# Edits to a minibinder against the cell wall assembly regulator SMI1

The target was the cell wall assembly regulator SMI1 from Streptomycetaceae.

Target sequence: MDSVQRIWLRIESALERLAPAVAAALPAGASEEQLVAAEQQLGVALPADVLDFYRRHDGLPGVHVSGYGPVHSLGQLLKDALERAEDADEPMDEEEDGEIRRDIGWSARWIPLIPQGNGDVVCVDLDPPTPERLGQIIDWTHEGWTADYLAPSWREYLDAFAAELEEDDRYELFADGFHWNDGQPLLMPRG

Starting binder sequence: PTEQDREDAARNIGRKVRRLEATAAAFAALPDQGGPEGQRLIREYARNLRRYRFLTLLRRHWARQ

Predicted structure:
Amino acid sequence: MDSVQRIWLRIESALERLAPAVAAALPAGASEEQLVAAEQQLGVALPADVLDFYRRHDGLPGVHVSGYGPVHSLGQLLKDALERAEDADEPMDEEEDGEIRRDIGWSARWIPLIPQGNGDVVCVDLDPPTPERLGQIIDWTHEGWTADYLAPSWREYLDAFAAELEEDDRYELFADGFHWNDGQPLLMPRG
Amino acid sequence: PTEQDREDAARNIGRKVRRLEATAAAFAALPDQGGPEGQRLIREYARNLRRYRFLTLLRRHWARQ
């Protein structure tokens, strides 16, 4: 498994080939002072792989990660997290236990990484039911307030994304961003 | 990836499939498929299909690890 630094180099190389303007627009990395300030405002210690991601570039603007949106800058992450914290700990009547807390609709320790613009969000989970799950990646759907497991860590999520960029010729730049080309406007199957 | 990771990913894939099916059914039931709700459901379907495809790639990537 590659380090986050090596994964970034793979993503950058793919973007330079496929969407050079997007590669050229990648932001500078966050400073250590910015990372510490973000952790203080969030009230959490971010996992090392999340910190390493932001050290190289402060987000991943203009790139849609296969049906999810662009990765937040730290500033966007903080704004999003603080806004969502207003709904934290709303009780849910769901099954207990498993990979993700099911007794609440939102946790202030689910840290938003990738927004969808509709309220859905991919998070790093810093509030799992067991310590082995700390840092797992989940998606959260605003309709129904449901979280689902995606990956064991941000590094593994990014490694899979980098592999997709390297192996799949369908990524290209559209007016709404750089994303996977599904080949046509999707038509609904008949009922 | 552990056996539990594989079970968790399979559960998420199942949810994505059910969401695709529910979105298609809601679209089919609309009296005006060309209207704003029809357009919303098409966009939702496309978004969830992309998510489903990425989940299948994640599982394939793990099988090679």

All structures and changes in binding were computed predictions, and none was checked experimentally.

## R53I and L58I

In the binder's second helix, Arg53 rested on target Trp180, while Leu58 grazed target Leu150, Glu156 and Ala160. With isoleucine at both positions, the mutant ranked about level with the starting design, which remained the template. The pose shifted: Ile53 had no stable partner, and Ile58 lay against target Tyr157. The loss and gain may have offset each other.

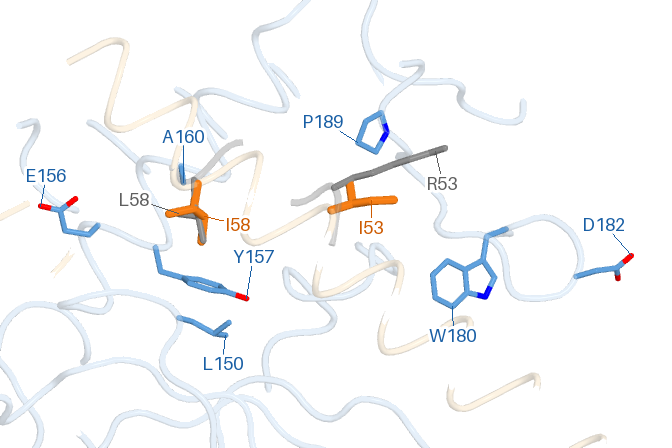
R53I and L58I, with old side chains in gray, new ones in orange, and target residues, including Tyr157 and Trp180, in blue. The close-ups each come from a single predicted structure, whose polar contacts are dashed; the description keeps to bonds found in a majority of the models.

## G14E and H61N

Binder Gly14, in the first helix, made no lasting contact, whereas His61, in the second, hydrogen-bonded to target Asp159 and lay against it and Ala160. The double mutant came out ahead in the prediction and became the template. Glu14 found no partner, Asn61 kept the Ala160 contact, and binder Arg43 gained a salt bridge to target Glu143. Neither edit could be credited separately, and their own contacts did not explain the gain.

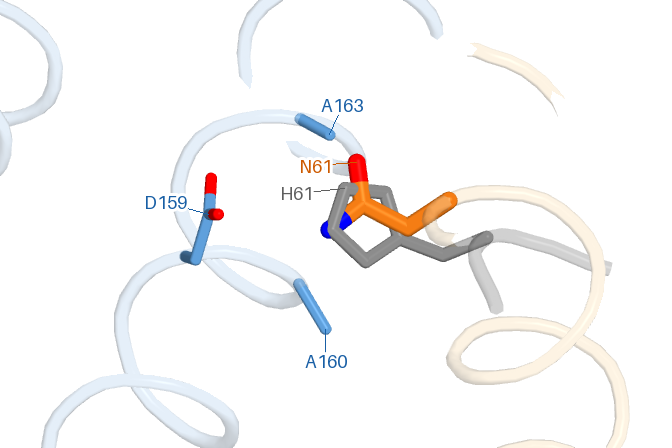
H61N beside target Asp159, Ala160 and Ala163.

## R50L and N61E

Binder Arg50 lay against the target loop residues Gly67 and Tyr68, and binder Asn61 against target Ala160. The predicted effect of replacing both was strongly negative. In a shifted pose, Leu50 retained only Gly67, while Glu61 touched target Ala160 and Ala163 but sat near the acidic Asp159 and Glu167. Charge repulsion plausibly contributed.

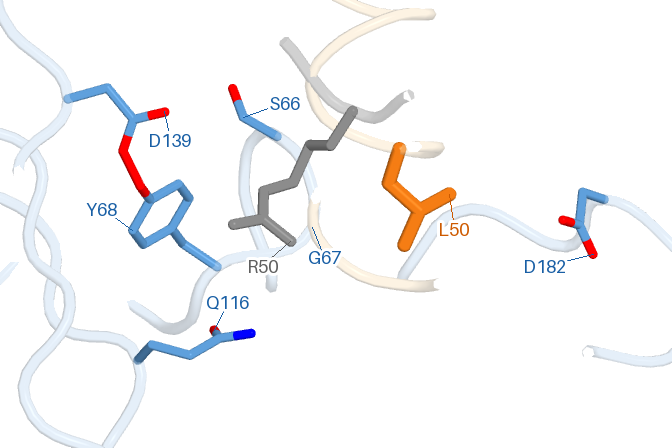
R50L near target Ser66, Gly67 and Tyr68.

## R47K and L58Y

On the second helix, binder Arg47 contacted target Thr141 and formed a salt bridge with Glu143, while binder Leu58 touched target Ala151. This mutant ranked far lower than the template. It could not be placed reliably on the target, so lysine's shorter reach and tyrosine's bulk remained only possible causes.

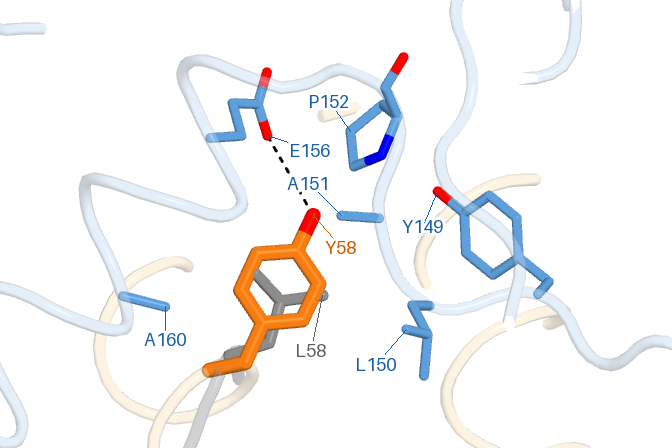
L58Y among target Leu150, Ala151 and Glu156.

## R50L

Binder Arg50, which leaned on target Gly67 and Tyr68, was next replaced alone. The mutant was inferior by the score. The binder shifted, bringing Leu50 against target Gly67 and Pro189, which suggested that the long, polar arginine helped set the pose. The larger loss with R50L and N61E together implied that Glu61 had added harm of its own.

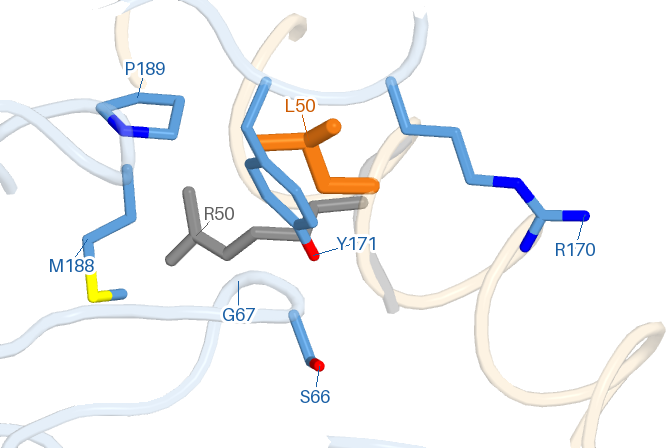
R50L near target Gly67 and Pro189, with the old binder superimposed on the new pose.

## R47L

This edit removed the charge with which binder Arg47, lying over target Thr141, paired with Glu143. It was predicted to be damaging. The pose moved, Leu47 only brushed target Gly67 and Gln116, and binder Arg43 also lost its bridge to Glu143. The two arginines probably helped moor the second helix to that acidic loop residue.

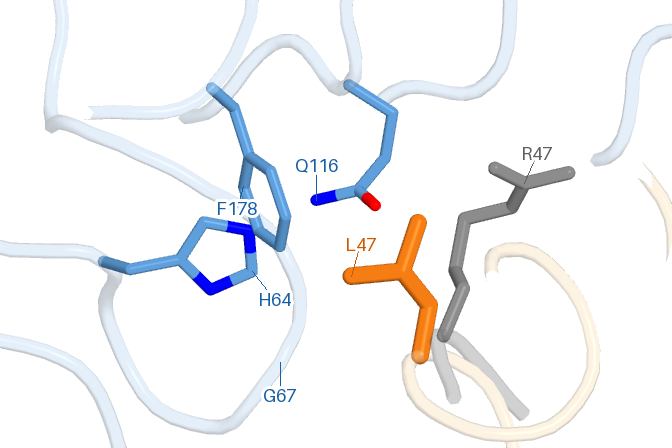
R47L near target Gly67 and Gln116, with the old binder overlaid on the new pose.

## R15I

Arg15, in the binder's first helix, formed a salt bridge with target Glu99 but also lay near target Arg102. The isoleucine mutant ranked far higher and became the template. Ile15 itself had no persistent contact, but binder Asn12 gained a hydrogen bond to Glu99, and binder Leu58 and Trp62 settled against target Glu156. Relief of repulsion from Arg102, with better seating elsewhere, may have outweighed the lost salt bridge.

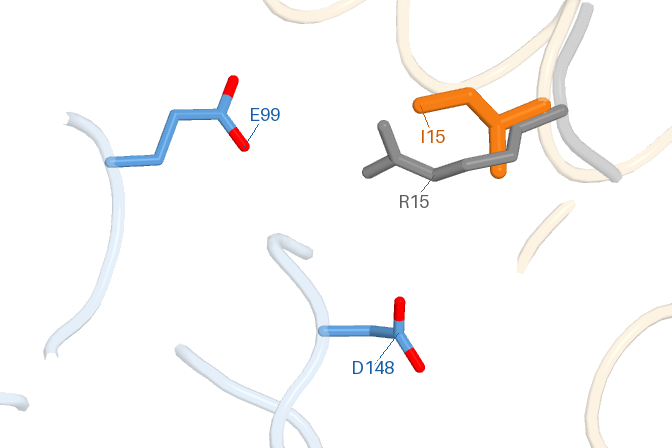
R15I with target Glu99 and Asp148.

## N12M

Binder Asn12 hydrogen-bonded to target Glu99 and rested on Tyr149. Methionine was predicted to be tolerated, without advantage, and was not retained. It lay against target Asp148 and Tyr149, apparently trading a polar bond for packing of similar value.

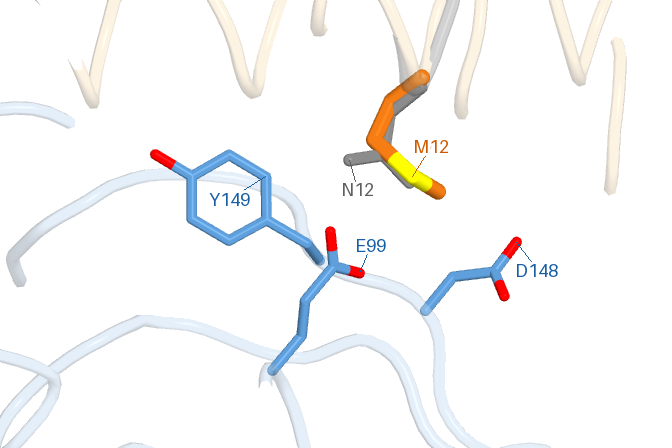
N12M beside target Glu99, Asp148 and Tyr149.

## Y45E

Tyr45, on the binder's second helix, covered target Leu187, Met188 and Pro189. With glutamate there, the mutant came out far behind in the prediction. No dependable pose emerged, but a charged carboxylate was probably a poor substitute for an aromatic ring on this nonpolar patch.

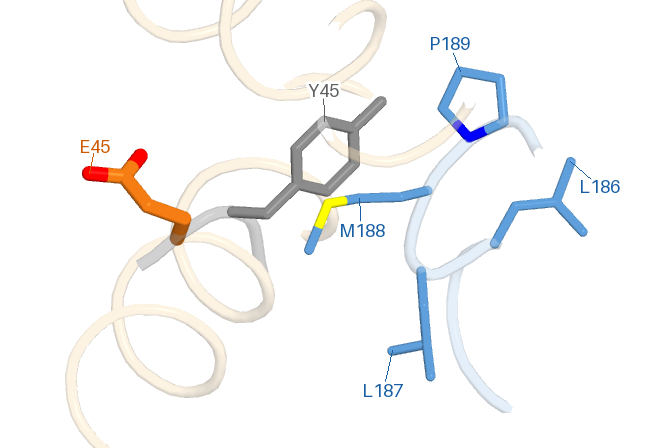
Y45E, overlaid on the earlier design's pose, near target Leu187, Met188 and Pro189.

## K16M

Binder Lys16, in the first helix, lay against target Asp148 and formed a salt bridge with it. The methionine mutant was superior by the score and became the template. Met16 only skimmed Asp148, and a hydrogen bond to target Thr141 passed from binder Arg51 to Arg47. Because binder Arg19 and Arg51 paired with Asp148 in this mutant, the lysine may have been a surplus charge in a crowded spot.

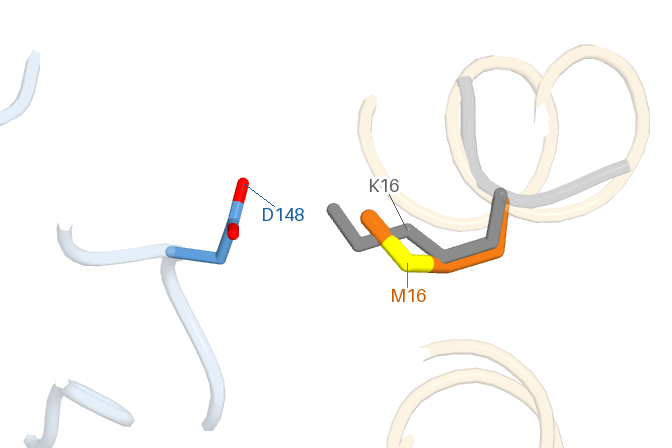
K16M next to target Asp148.

## F54V

Binder Phe54, in the second helix, sat against target Leu150, Tyr157 and Ala160. The predicted effect of valine was neutral, and the template was kept. Val54 contacted target Tyr68, Leu150 and Tyr157, suggesting that a smaller nonpolar side chain could serve this hydrophobic surface.

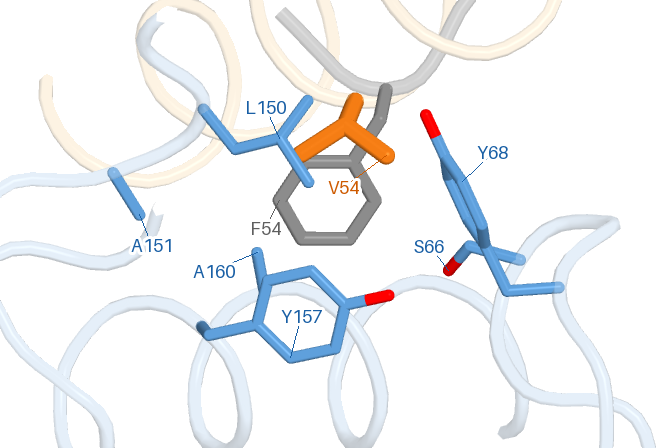
F54V among target Tyr68, Leu150, Tyr157 and Ala160.

## R51F and F54Y

Binder Arg51 formed salt bridges with target Asp139 and Asp148 and touched Leu150, while binder Phe54 met target Leu150, Tyr157 and Ala160. Together the edits were predicted to be severely damaging, and no trustworthy pose was found. Losing the salt bridges was a likely cause, although a hydroxyl added to a nonpolar site could also have contributed.

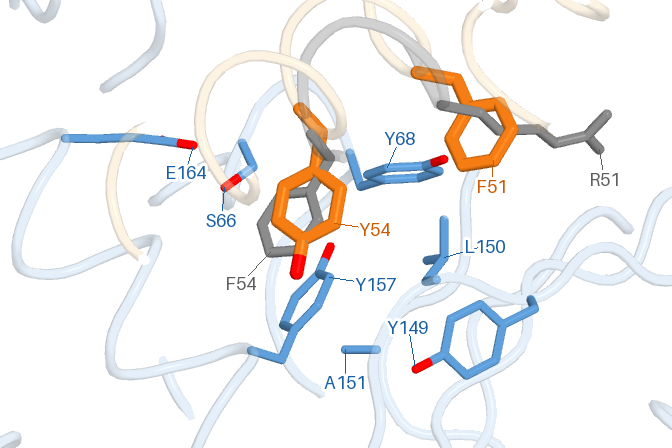
R51F and F54Y with target Tyr68, Leu150 and Tyr157.

## R19L and R50W

Binder Arg19 reached from the first helix to pair with target Asp148, and binder Arg50 lay on target Gly67 and Tyr68. The double mutant was far inferior by the score. Leu19 had no stable contact, whereas Trp50 spread over target Ser66, Gly67 and Trp180. The new packing apparently could not compensate for removing the arginines, though the blame could not be apportioned.

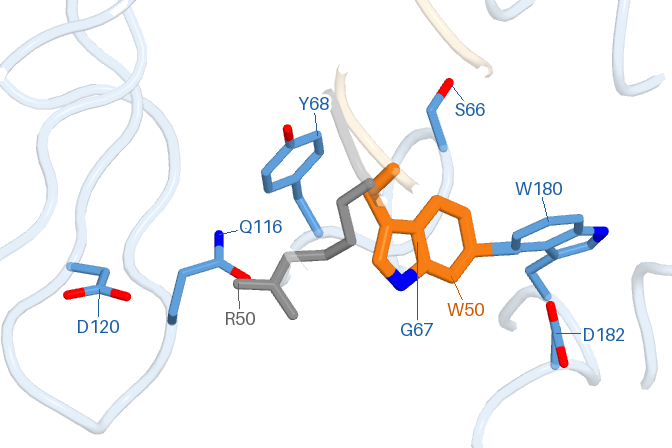
R50W near target Ser66, Gly67 and Trp180.

## N12H

Histidine replaced binder Asn12, the partner of target Glu99 and Tyr149. The mutant ranked about level with the template and was not carried forward. His12 preserved both the hydrogen bond and the packing, which probably explained the tie.

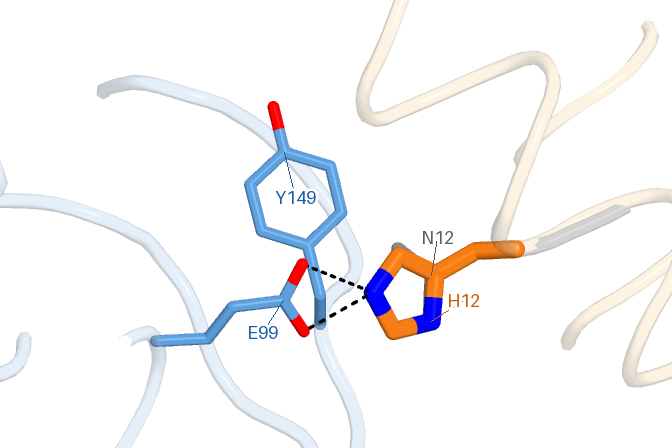
N12H with target Glu99 and Tyr149.

## R43K and Q65N

Binder Arg43 formed a salt bridge with target Glu143, and the binder's terminal Gln65 hydrogen-bonded to target Asp159. Shortening both left the prediction essentially unchanged, so the template stood. Lys43 scarcely reached Glu143 and Asn65 had no steady partner, suggesting that these contacts were dispensable.

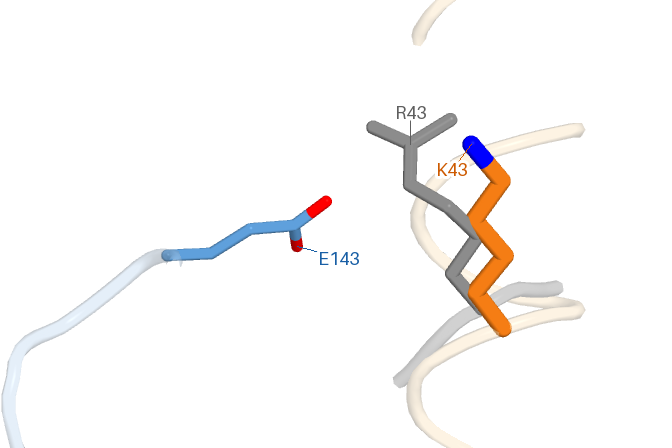
R43K beside target Glu143.

## A9V and A10D

In the binder's first helix, Ala9 grazed target Tyr149 and Ala10 made no regular contact. The mutant came out roughly even in the prediction and was not adopted. Val9 still only brushed Tyr149 and Asp10 remained unengaged, as might be expected of peripheral positions.

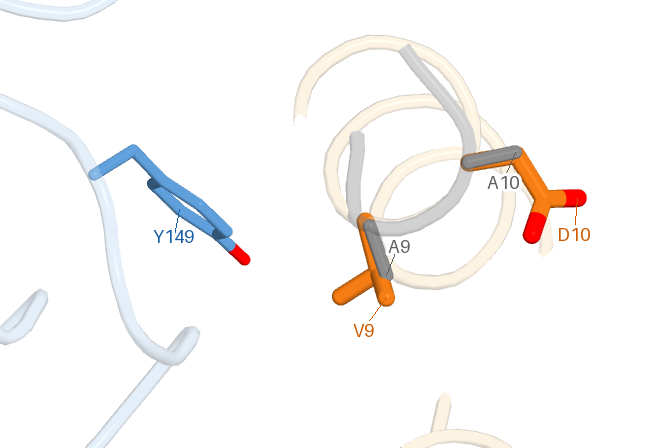
A9V and A10D with target Tyr149.

## The final design and what the predictions favored

The best design carried G14E, H61N, R15I and K16M, and ranked far higher than the start.

Final binder sequence: PTEQDREDAARNIEIMVRRLEATAAAFAALPDQGGPEGQRLIREYARNLRRYRFLTLLRRNWARQ

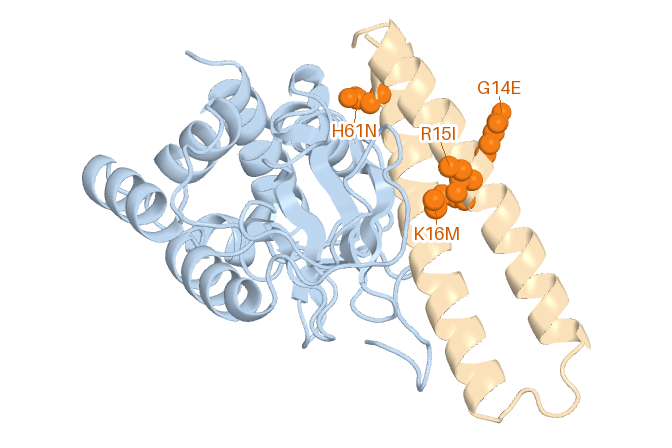
The final complex, with the target in pale blue, the binder in pale orange, and side chains differing from the start as orange spheres.

The predictions favored selective placement of positive charge. Binder Arg47 paired with target Glu143, Arg51 with target Asp139 and Asp148, and Arg19 with Asp148, while Arg50 lay on the target's Gly67 loop. Single edits supported arginine at positions 47 and 50, whereas the evidence for 19 and 51 came from double mutants. At binder positions 15 and 16, nonpolar residues were preferred even at the cost of salt bridges.

Nonpolar packing complemented these charges. Binder Phe54, Leu55, Leu58 and Trp62 covered the target surface around Leu150, Ala151, Pro152 and Tyr157, with valine also tolerated at 54. Position 12 accepted asparagine, histidine or methionine, and the neutral Asn61 hydrogen-bonded to target Asp159 in the final model. The predictions favored keeping binder Tyr45 rather than glutamate, avoiding an acid at 61 beside the target's acidic helix, and avoiding hydrophobic replacements for the second helix's arginines at 47, 50 and probably 51.